A binder at this site on Corynebacterium dUTP diphosphatase has to cover a chemically mixed surface: a largely nonpolar helix, a loop bearing methionine and phenylalanine, and a strand edge with backbone groups available for hydrogen bonding. Charged residues lie alongside, so burying the greasy parts must be reconciled with giving polar groups a partner or access to water. All structures and binding outcomes described here are computed, not measured.

Target sequence: MAEPSQVPQRKHPTDAGADLIASENVTILPAEWQLVGTGVVAAIPVGFAGFVHSRSGLAALHGVSVLNAPGVIDSDYRGEIKVNLHNAGMFPVEIKKGHRIAQLIIQRVERPTLVPAKTLNTTARGDGGHGSTGR

Starting design, a 69-residue minibinder and the first lead: DVEVEVEDREDGLLITIRYDGIRSRGFVADDRIEELIDAYAERSRRYGSRGVRRVVRVLRRAARRRRRQ

Backbone model:
Amino acid sequence: MAEPSQVPQRKHPTDAGADLIASENVTILPAEWQLVGTGVVAAIPVGFAGFVHSRSGLAALHGVSVLNAPGVIDSDYRGEIKVNLHNAGMFPVEIKKGHRIAQLIIQRVERPTLVPAKTLNTTARGDGGHGSTGR
Amino acid sequence: DVEVEVEDREDGLLITIRYDGIRSRGFVADDRIEELIDAYAERSRRYGSRGVRRVVRVLRRAARRRRRQ
Repeated sequence: MAEPSQVPQRKHPTDAGADLIASENVTILPAEWQLVGTGVVAAIPVGFAGFVHSRSGLAALHGVSVLNAPGVIDSDYRGEIKVNLHNAGMFPVEIKKGHRIAQLIIQRVERPTLVPAKTLNTTARGDGGHGSTGR
Repeated sequence: DVEVEVEDREDGLLITIRYDGIRSRGFVADDRIEELIDAYAERSRRYGSRGVRRVVRVLRRAARRRRRQ
């Protein structure tokens, strides 16, 4: 019998992100990464994108982060949101189904037309951002 | 919120760290304990986390105990 989809939840009303929950057990060895399912499928409105971000506690305590952070979820994506977790820590890390592994933030995004430029405007910084005038 | 367990072994420590249901666990040899402590101490300075500070305190206490033996 199929398990029902989990709806991401914000821990506090003022939080920007909603928790993503592991839908499977996984062990991530040091220096390795694993794609972990969440059971979440989202219909993101046109003009918005989803962004999958690390949880700071996992990074600080376990050295676990989202390898491709922020993971971009386009508005027409209808697959399961999966989280690519990387273990930069020194020990194997066990993640069990039901635990919070990342956060999802939905943000408005602009999609300007990208055009080639023949020349660029001169700016005070130009290409000298590393102390080109000496200081 | 952070649970840190340290078990003495003949030539090192078996360390378990649990946070929010997620576990990391491994053995660290005696000659590498200070390296581990330094790594967590740097994280404590960067993140300002009470949990990371607790890890550092527990590891330092264990290291001092082992040096006295």

Every trial alters binder residues in the current lead.

## Trial 1: Y19V/R23E

Y19V/R23E makes binding far less likely, by the model. In the current lead, Tyr19 covers the target's Gly57, Leu58 and Leu61, while Arg23 forms a salt bridge with its Glu94. The variant cannot be placed reliably. Valine may be too short to cover the helix, and glutamate may repel Glu94, but the two effects cannot be separated.

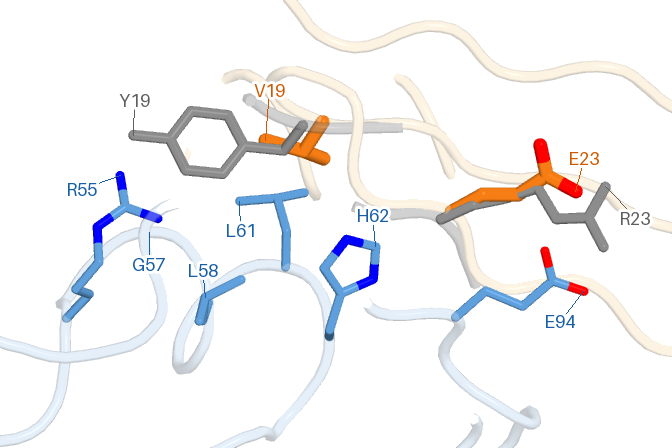
Y19V/R23E near the target's Gly57, Leu58, Leu61 and Glu94, with old side chains in gray, new ones in orange and target residues in blue. Throughout, dashed lines are the polar contacts of just the one model drawn; the text counts only contacts that most of the models share.

## Trial 2: I15V/R23V

With I15V/R23V, the model finds the design more likely to bind, and it becomes the current lead. Val15 still rests against the target's Phe91. Val23 gives up the salt bridge to the target's Glu94 but keeps their backbone hydrogen bond, so the charge pair appears dispensable. Valine's preference for strands may help, though neither change is tested alone.

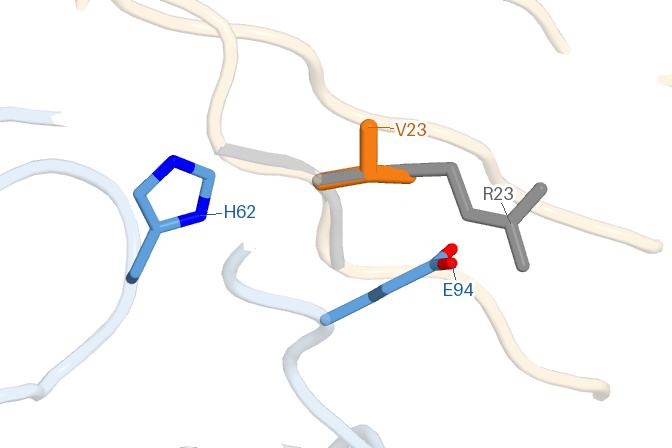
R23V beside the target's His62 and Glu94.

## Trial 3: I22E/S24Y

I22E/S24Y is far less likely to bind, by the model. Ile22 had nestled among the target's Leu58, His62, Ile95 and His99, and Ser24 had hydrogen-bonded to His62. No dependable binding geometry emerges for the variant. Burying a carboxylate is probably costly, and tyrosine may be too large for the serine's space.

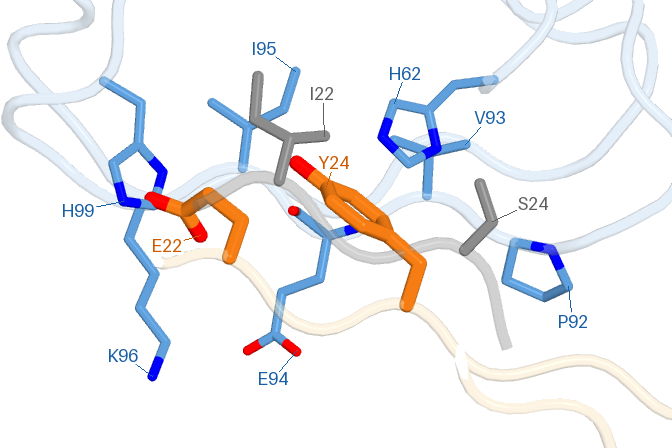
I22E/S24Y overlaid on the earlier design's pose, near the target's His62, Ile95 and His99.

## Trial 4: V15L/I17L

The model rates V15L/I17L less likely to bind. Leu15 retains contact with the target's Phe91, and Leu17 meets its Leu61 more fully than isoleucine did. However, the binder's Ser24 and Leu36 lose Phe91, and Tyr19 loses the target's His62. The differently branched leucines may displace their neighbours.

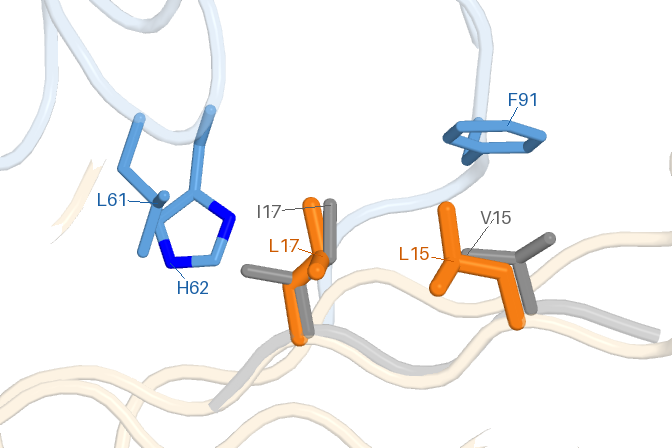
V15L/I17L with the target's Leu61, His62 and Phe91.

## Trial 5: R25V/Y40I

R25V/Y40I lowers the modelled likelihood of binding. Arg25 had made a backbone hydrogen bond with the target's Pro92, which Val25 only grazes. Tyr40 had lain against the target's Leu61 and hydrogen-bonded to its backbone, whereas isoleucine is shorter and has no hydroxyl. These losses plausibly outweigh new contacts elsewhere, including a hydrogen bond from the binder's Gly21 to the target's His99.

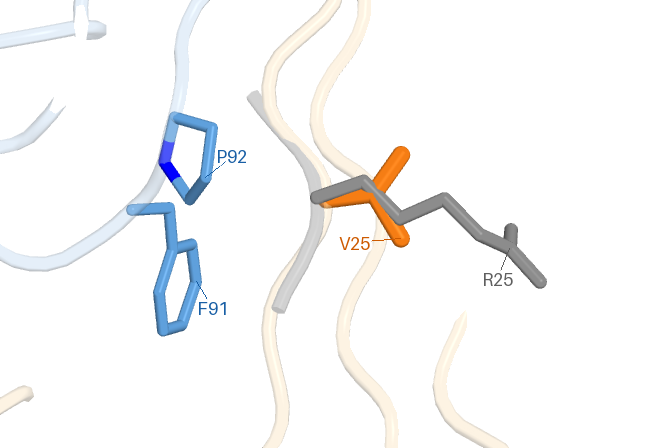
R25V near the target's Phe91 and Pro92.

## Trial 6: Y47F/G51D

Y47F/G51D is more likely to bind, by the model, and is carried forward. Tyr47 had no persistent contact in the current lead, but Phe47 settles against the target's Ser56, Ala59 and Ala60. Asp51 reaches the target's Leu61, which glycine only brushed. A ring without a hydroxyl may suit these small helix residues, and replacing glycine may steady the binder's second helix.

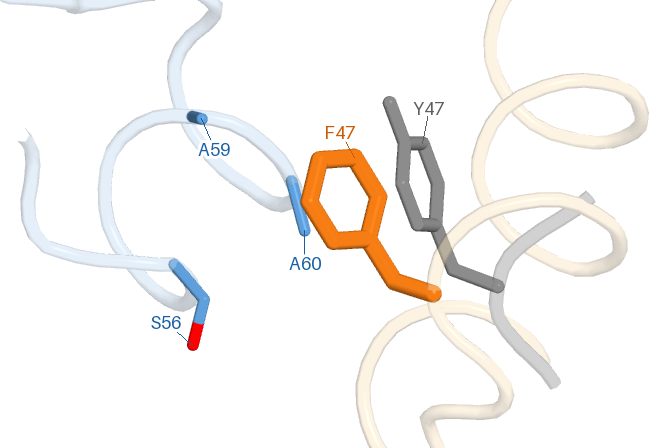
Y47F with the target's Ser56, Ala59 and Ala60.

## Trial 7: V2Y/R32F

After V2Y/R32F, predicted binding is far less likely. Val2 had touched the target's Leu61, and Arg32 had skimmed its Met90, but neither aromatic replacement holds a contact. The binder's Arg43 also loses its hydrogen bond to the backbone of the target's Ala60. The rings may fit these loop positions poorly, weakening the hold on the target's helix.

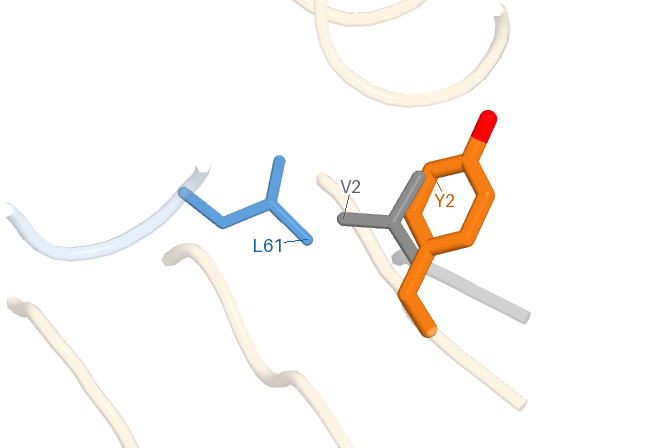
V2Y near the target's Leu61.

## Trial 8: I22R/R25I

The model judges I22R/R25I far less likely to bind. It gives no reliable placement, leaving Ile22's former site and Arg25's backbone bond to the target's Pro92 without known counterparts. Arginine would bring a long, charged side chain into a partly nonpolar recess near the target's Arg100. Isoleucine at 25, branched like the valine in trial 5, may also contribute.

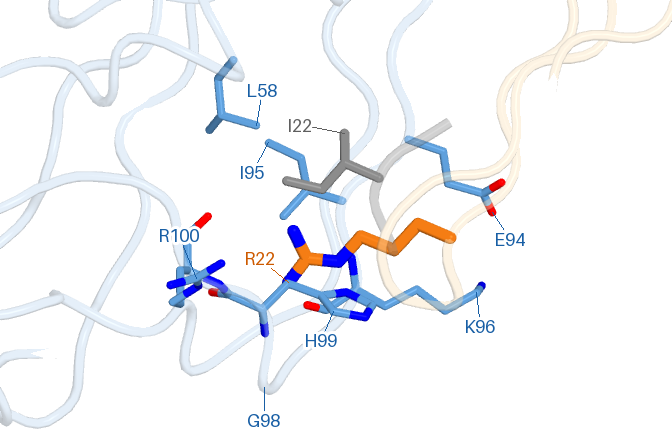
I22R overlaid on the earlier design's pose, near the target's Leu58, Ile95, His99 and Arg100.

## Trial 9: Y19F/V55L

Y19F/V55L leaves the design less likely to bind, by the model. Phe19 touches the target's Gly57, Leu61 and His62 just as tyrosine did, and position 55 stays marginal to the interface. The binder's Phe47 loses the target's Ala59, while Ile17 gains contacts. These shifts do not clearly explain the decline.

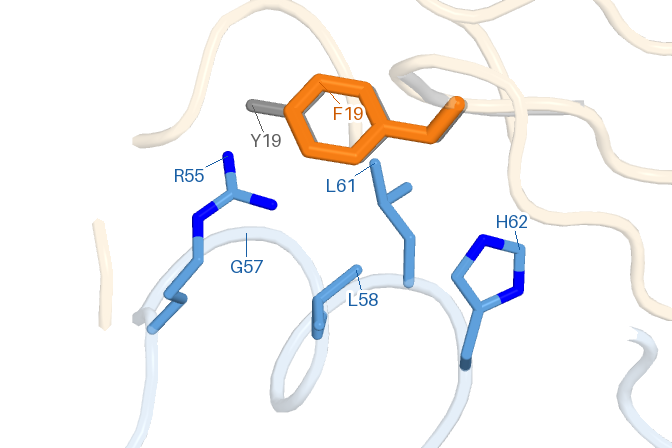
Y19F with the target's Gly57, Leu61 and His62.

## Trial 10: D20S/R25Q

D20S/R25Q is about as likely to bind as the current lead, by the model, and is not adopted. Asp20's salt bridges to the target's Arg55 and Arg100 give way to a serine hydrogen bond with Arg55. Gln25 preserves the backbone bond to the target's Pro92. A small polar residue apparently can stand in for the charge at 20.

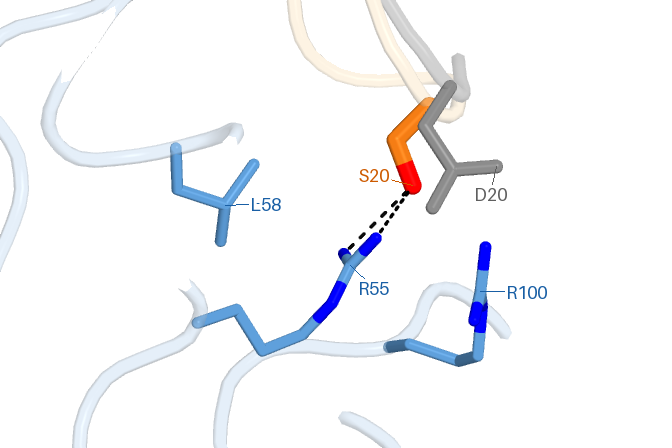
D20S near the target's Arg55 and Arg100.

## Trial 11: V23T/G26A

Binding becomes far less likely with V23T/G26A, according to the model. Thr23 keeps the backbone bond to the target's Glu94, and Ala26 meets its Phe91 more closely than glycine did. Elsewhere, the binder's Ile22 loses the target's His99, and Phe47 loses Ala59. Such modest shifts hardly account for the drop, although the strand may need glycine's flexibility or small size at 26.

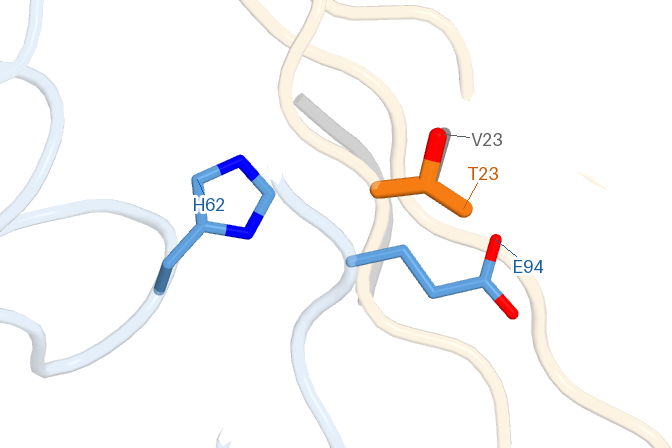
V23T beside the target's His62 and Glu94.

## Trial 12: I22A/R25Q

I22A/R25Q leaves the modelled likelihood of binding essentially unchanged, and the current lead stays. Ala22 no longer reaches the target's Leu58, Ile95 or His99, but still touches His62 and hydrogen-bonds to it through the backbone. Gln25 again bonds to the target's Pro92. Filling the recess thus seems optional, which suggests that any harm from glutamate or arginine at 22 comes from charge or length.

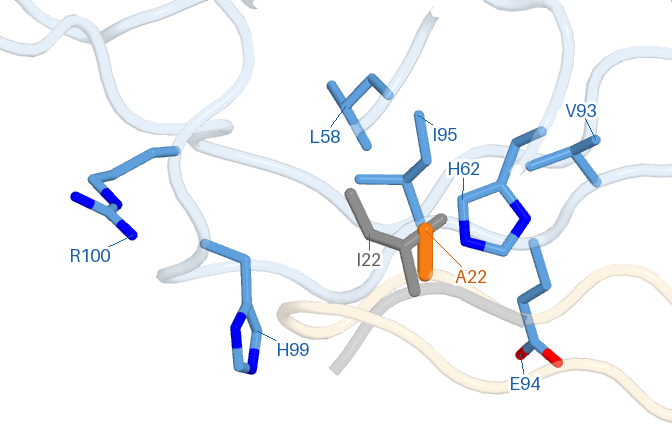
I22A among the target's Leu58, His62, Ile95 and His99.

## Trial 13: D20W/G26M

By the model, D20W/G26M is far less likely to bind. Asp20 had paired with the target's Arg55 and Arg100, and Gly26 lay at the edge of its Phe91. The variant's position on the target is uncertain. Since serine was tolerated at 20, crowding by tryptophan or methionine is a likelier cause than the lost charge alone.

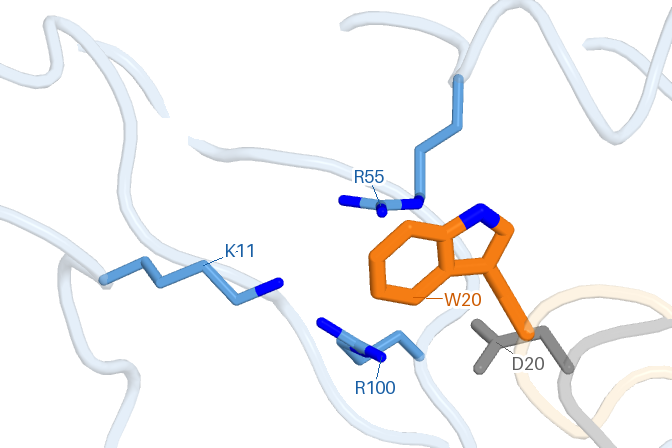
D20W near the target's Lys11, Arg55 and Arg100.

## Trial 14: D1G/A39M

D1G/A39M raises the predicted likelihood of binding and becomes the current lead. Position 1 stays clear of the target before and after. Ala39 had no lasting contact, whereas Met39 extends from the binder's first helix to the target's Met90. This flexible nonpolar pairing is the more evident explanation, though the terminal change may contribute.

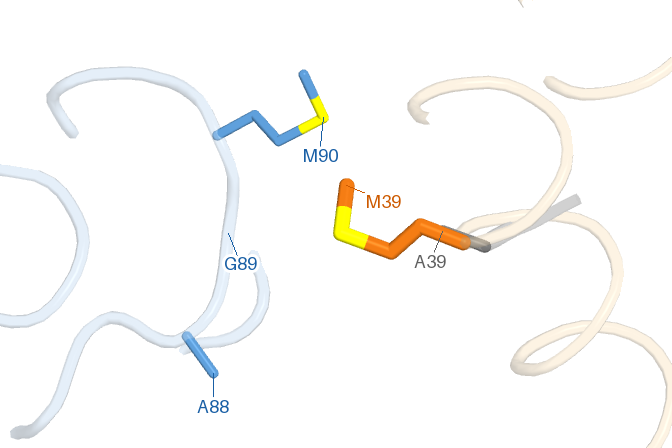
A39M with the target's Ala88, Gly89 and Met90.

## Trial 15: D8V/V56I

The D8V/V56I variant is more likely to bind, by the model, and takes over as the current lead. Neither position engages the target before or after, although the binder's Arg32 now lies against the target's Met90. The benefit is probably indirect: valine suits a strand better than aspartate does, and isoleucine may firm up the binder's fold.

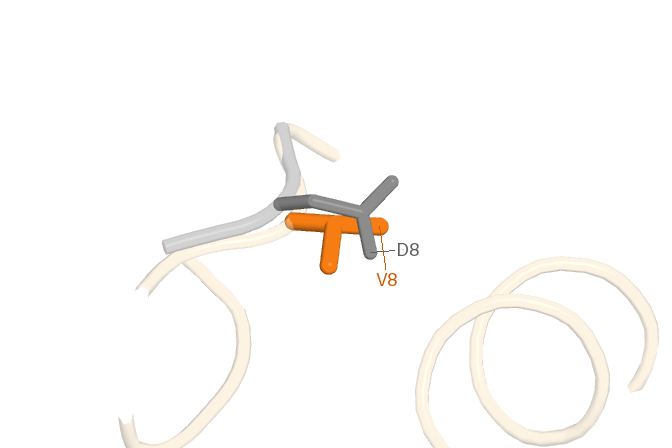
D8V, with no target residue close enough to be drawn.

## Trial 16: Y19Q/S24L

Y19Q/S24L sharply reduces the modelled likelihood of binding. Gln19 only brushes the target helix that tyrosine covered. Leu24 touches the target's His62, Phe91 and Val93 but cannot make serine's hydrogen bond to His62. The binder's Ile22 also loses its bond to His62, and Asp20 its salt bridge to the target's Arg55. The added nonpolar contact apparently cannot offset these losses.

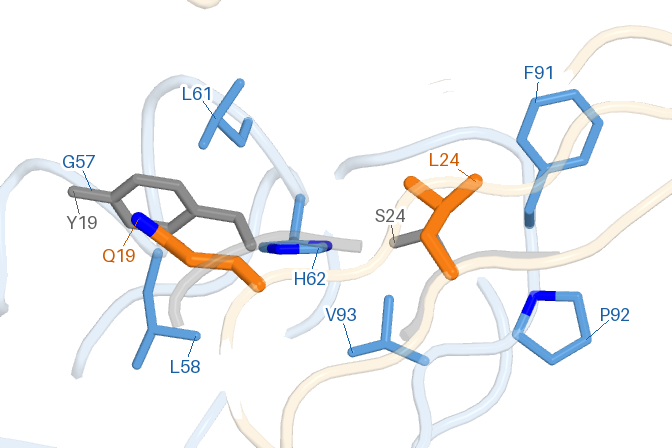
Y19Q/S24L with the target's Gly57, Leu61, His62, Phe91 and Val93.

## The final design

The best design is that of trial 15, carrying D1G/D8V/I15V/R23V/A39M/Y47F/G51D/V56I. By the model, it is far more likely to bind than the starting design, and its interface is predicted with confidence.

Final sequence: GVEVEVEVREDGLLVTIRYDGIVSRGFVADDRIEELIDMYAERSRRFGSRDVRRVIRVLRRAARRRRRQ

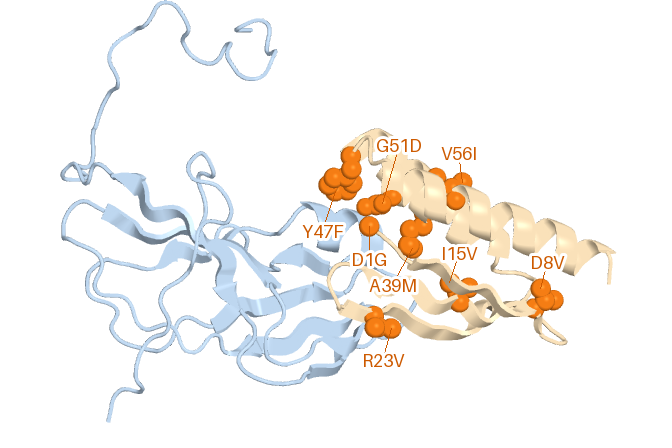
The final complex, with the target in pale blue, the binder in pale orange and side chains that differ from the start as orange spheres.

## What this target asks of a binder

Because changes came in pairs, preferences at single positions are inferences. The predictions favor covering the target's helix from Ser56 to His62 with the binder's Tyr19, Tyr40 and Phe47, supported by Val2, Asp51 and Val52. Tyr40 and Arg43 also supply hydrogen bonds to the backbone of that helix. Against the target's Met90 and Phe91, they favor nonpolar side chains such as the binder's Val15, Val28, Leu36 and Met39.

Along the target's strand edge, the predictions favor backbone hydrogen bonds from binder positions 23 and 25 to Glu94 and Pro92, with valine at 23 and arginine or glutamine at 25. The target's His62 is best served by the binder's Ser24 and the backbone of residue 22, where isoleucine or alanine fits. Position 20, facing the target's Arg55 and Arg100, accepts aspartate or serine.

The predictions argue against pairs that replace Tyr19 or Tyr40, put charge at 22, enlarge Ser24 or Gly26, or place aromatic rings at 2, 20 or 32. Leucines at 15 and 17, glutamate or threonine at 23, and valine or isoleucine at 25 likewise appear only in variants predicted to be less likely to bind.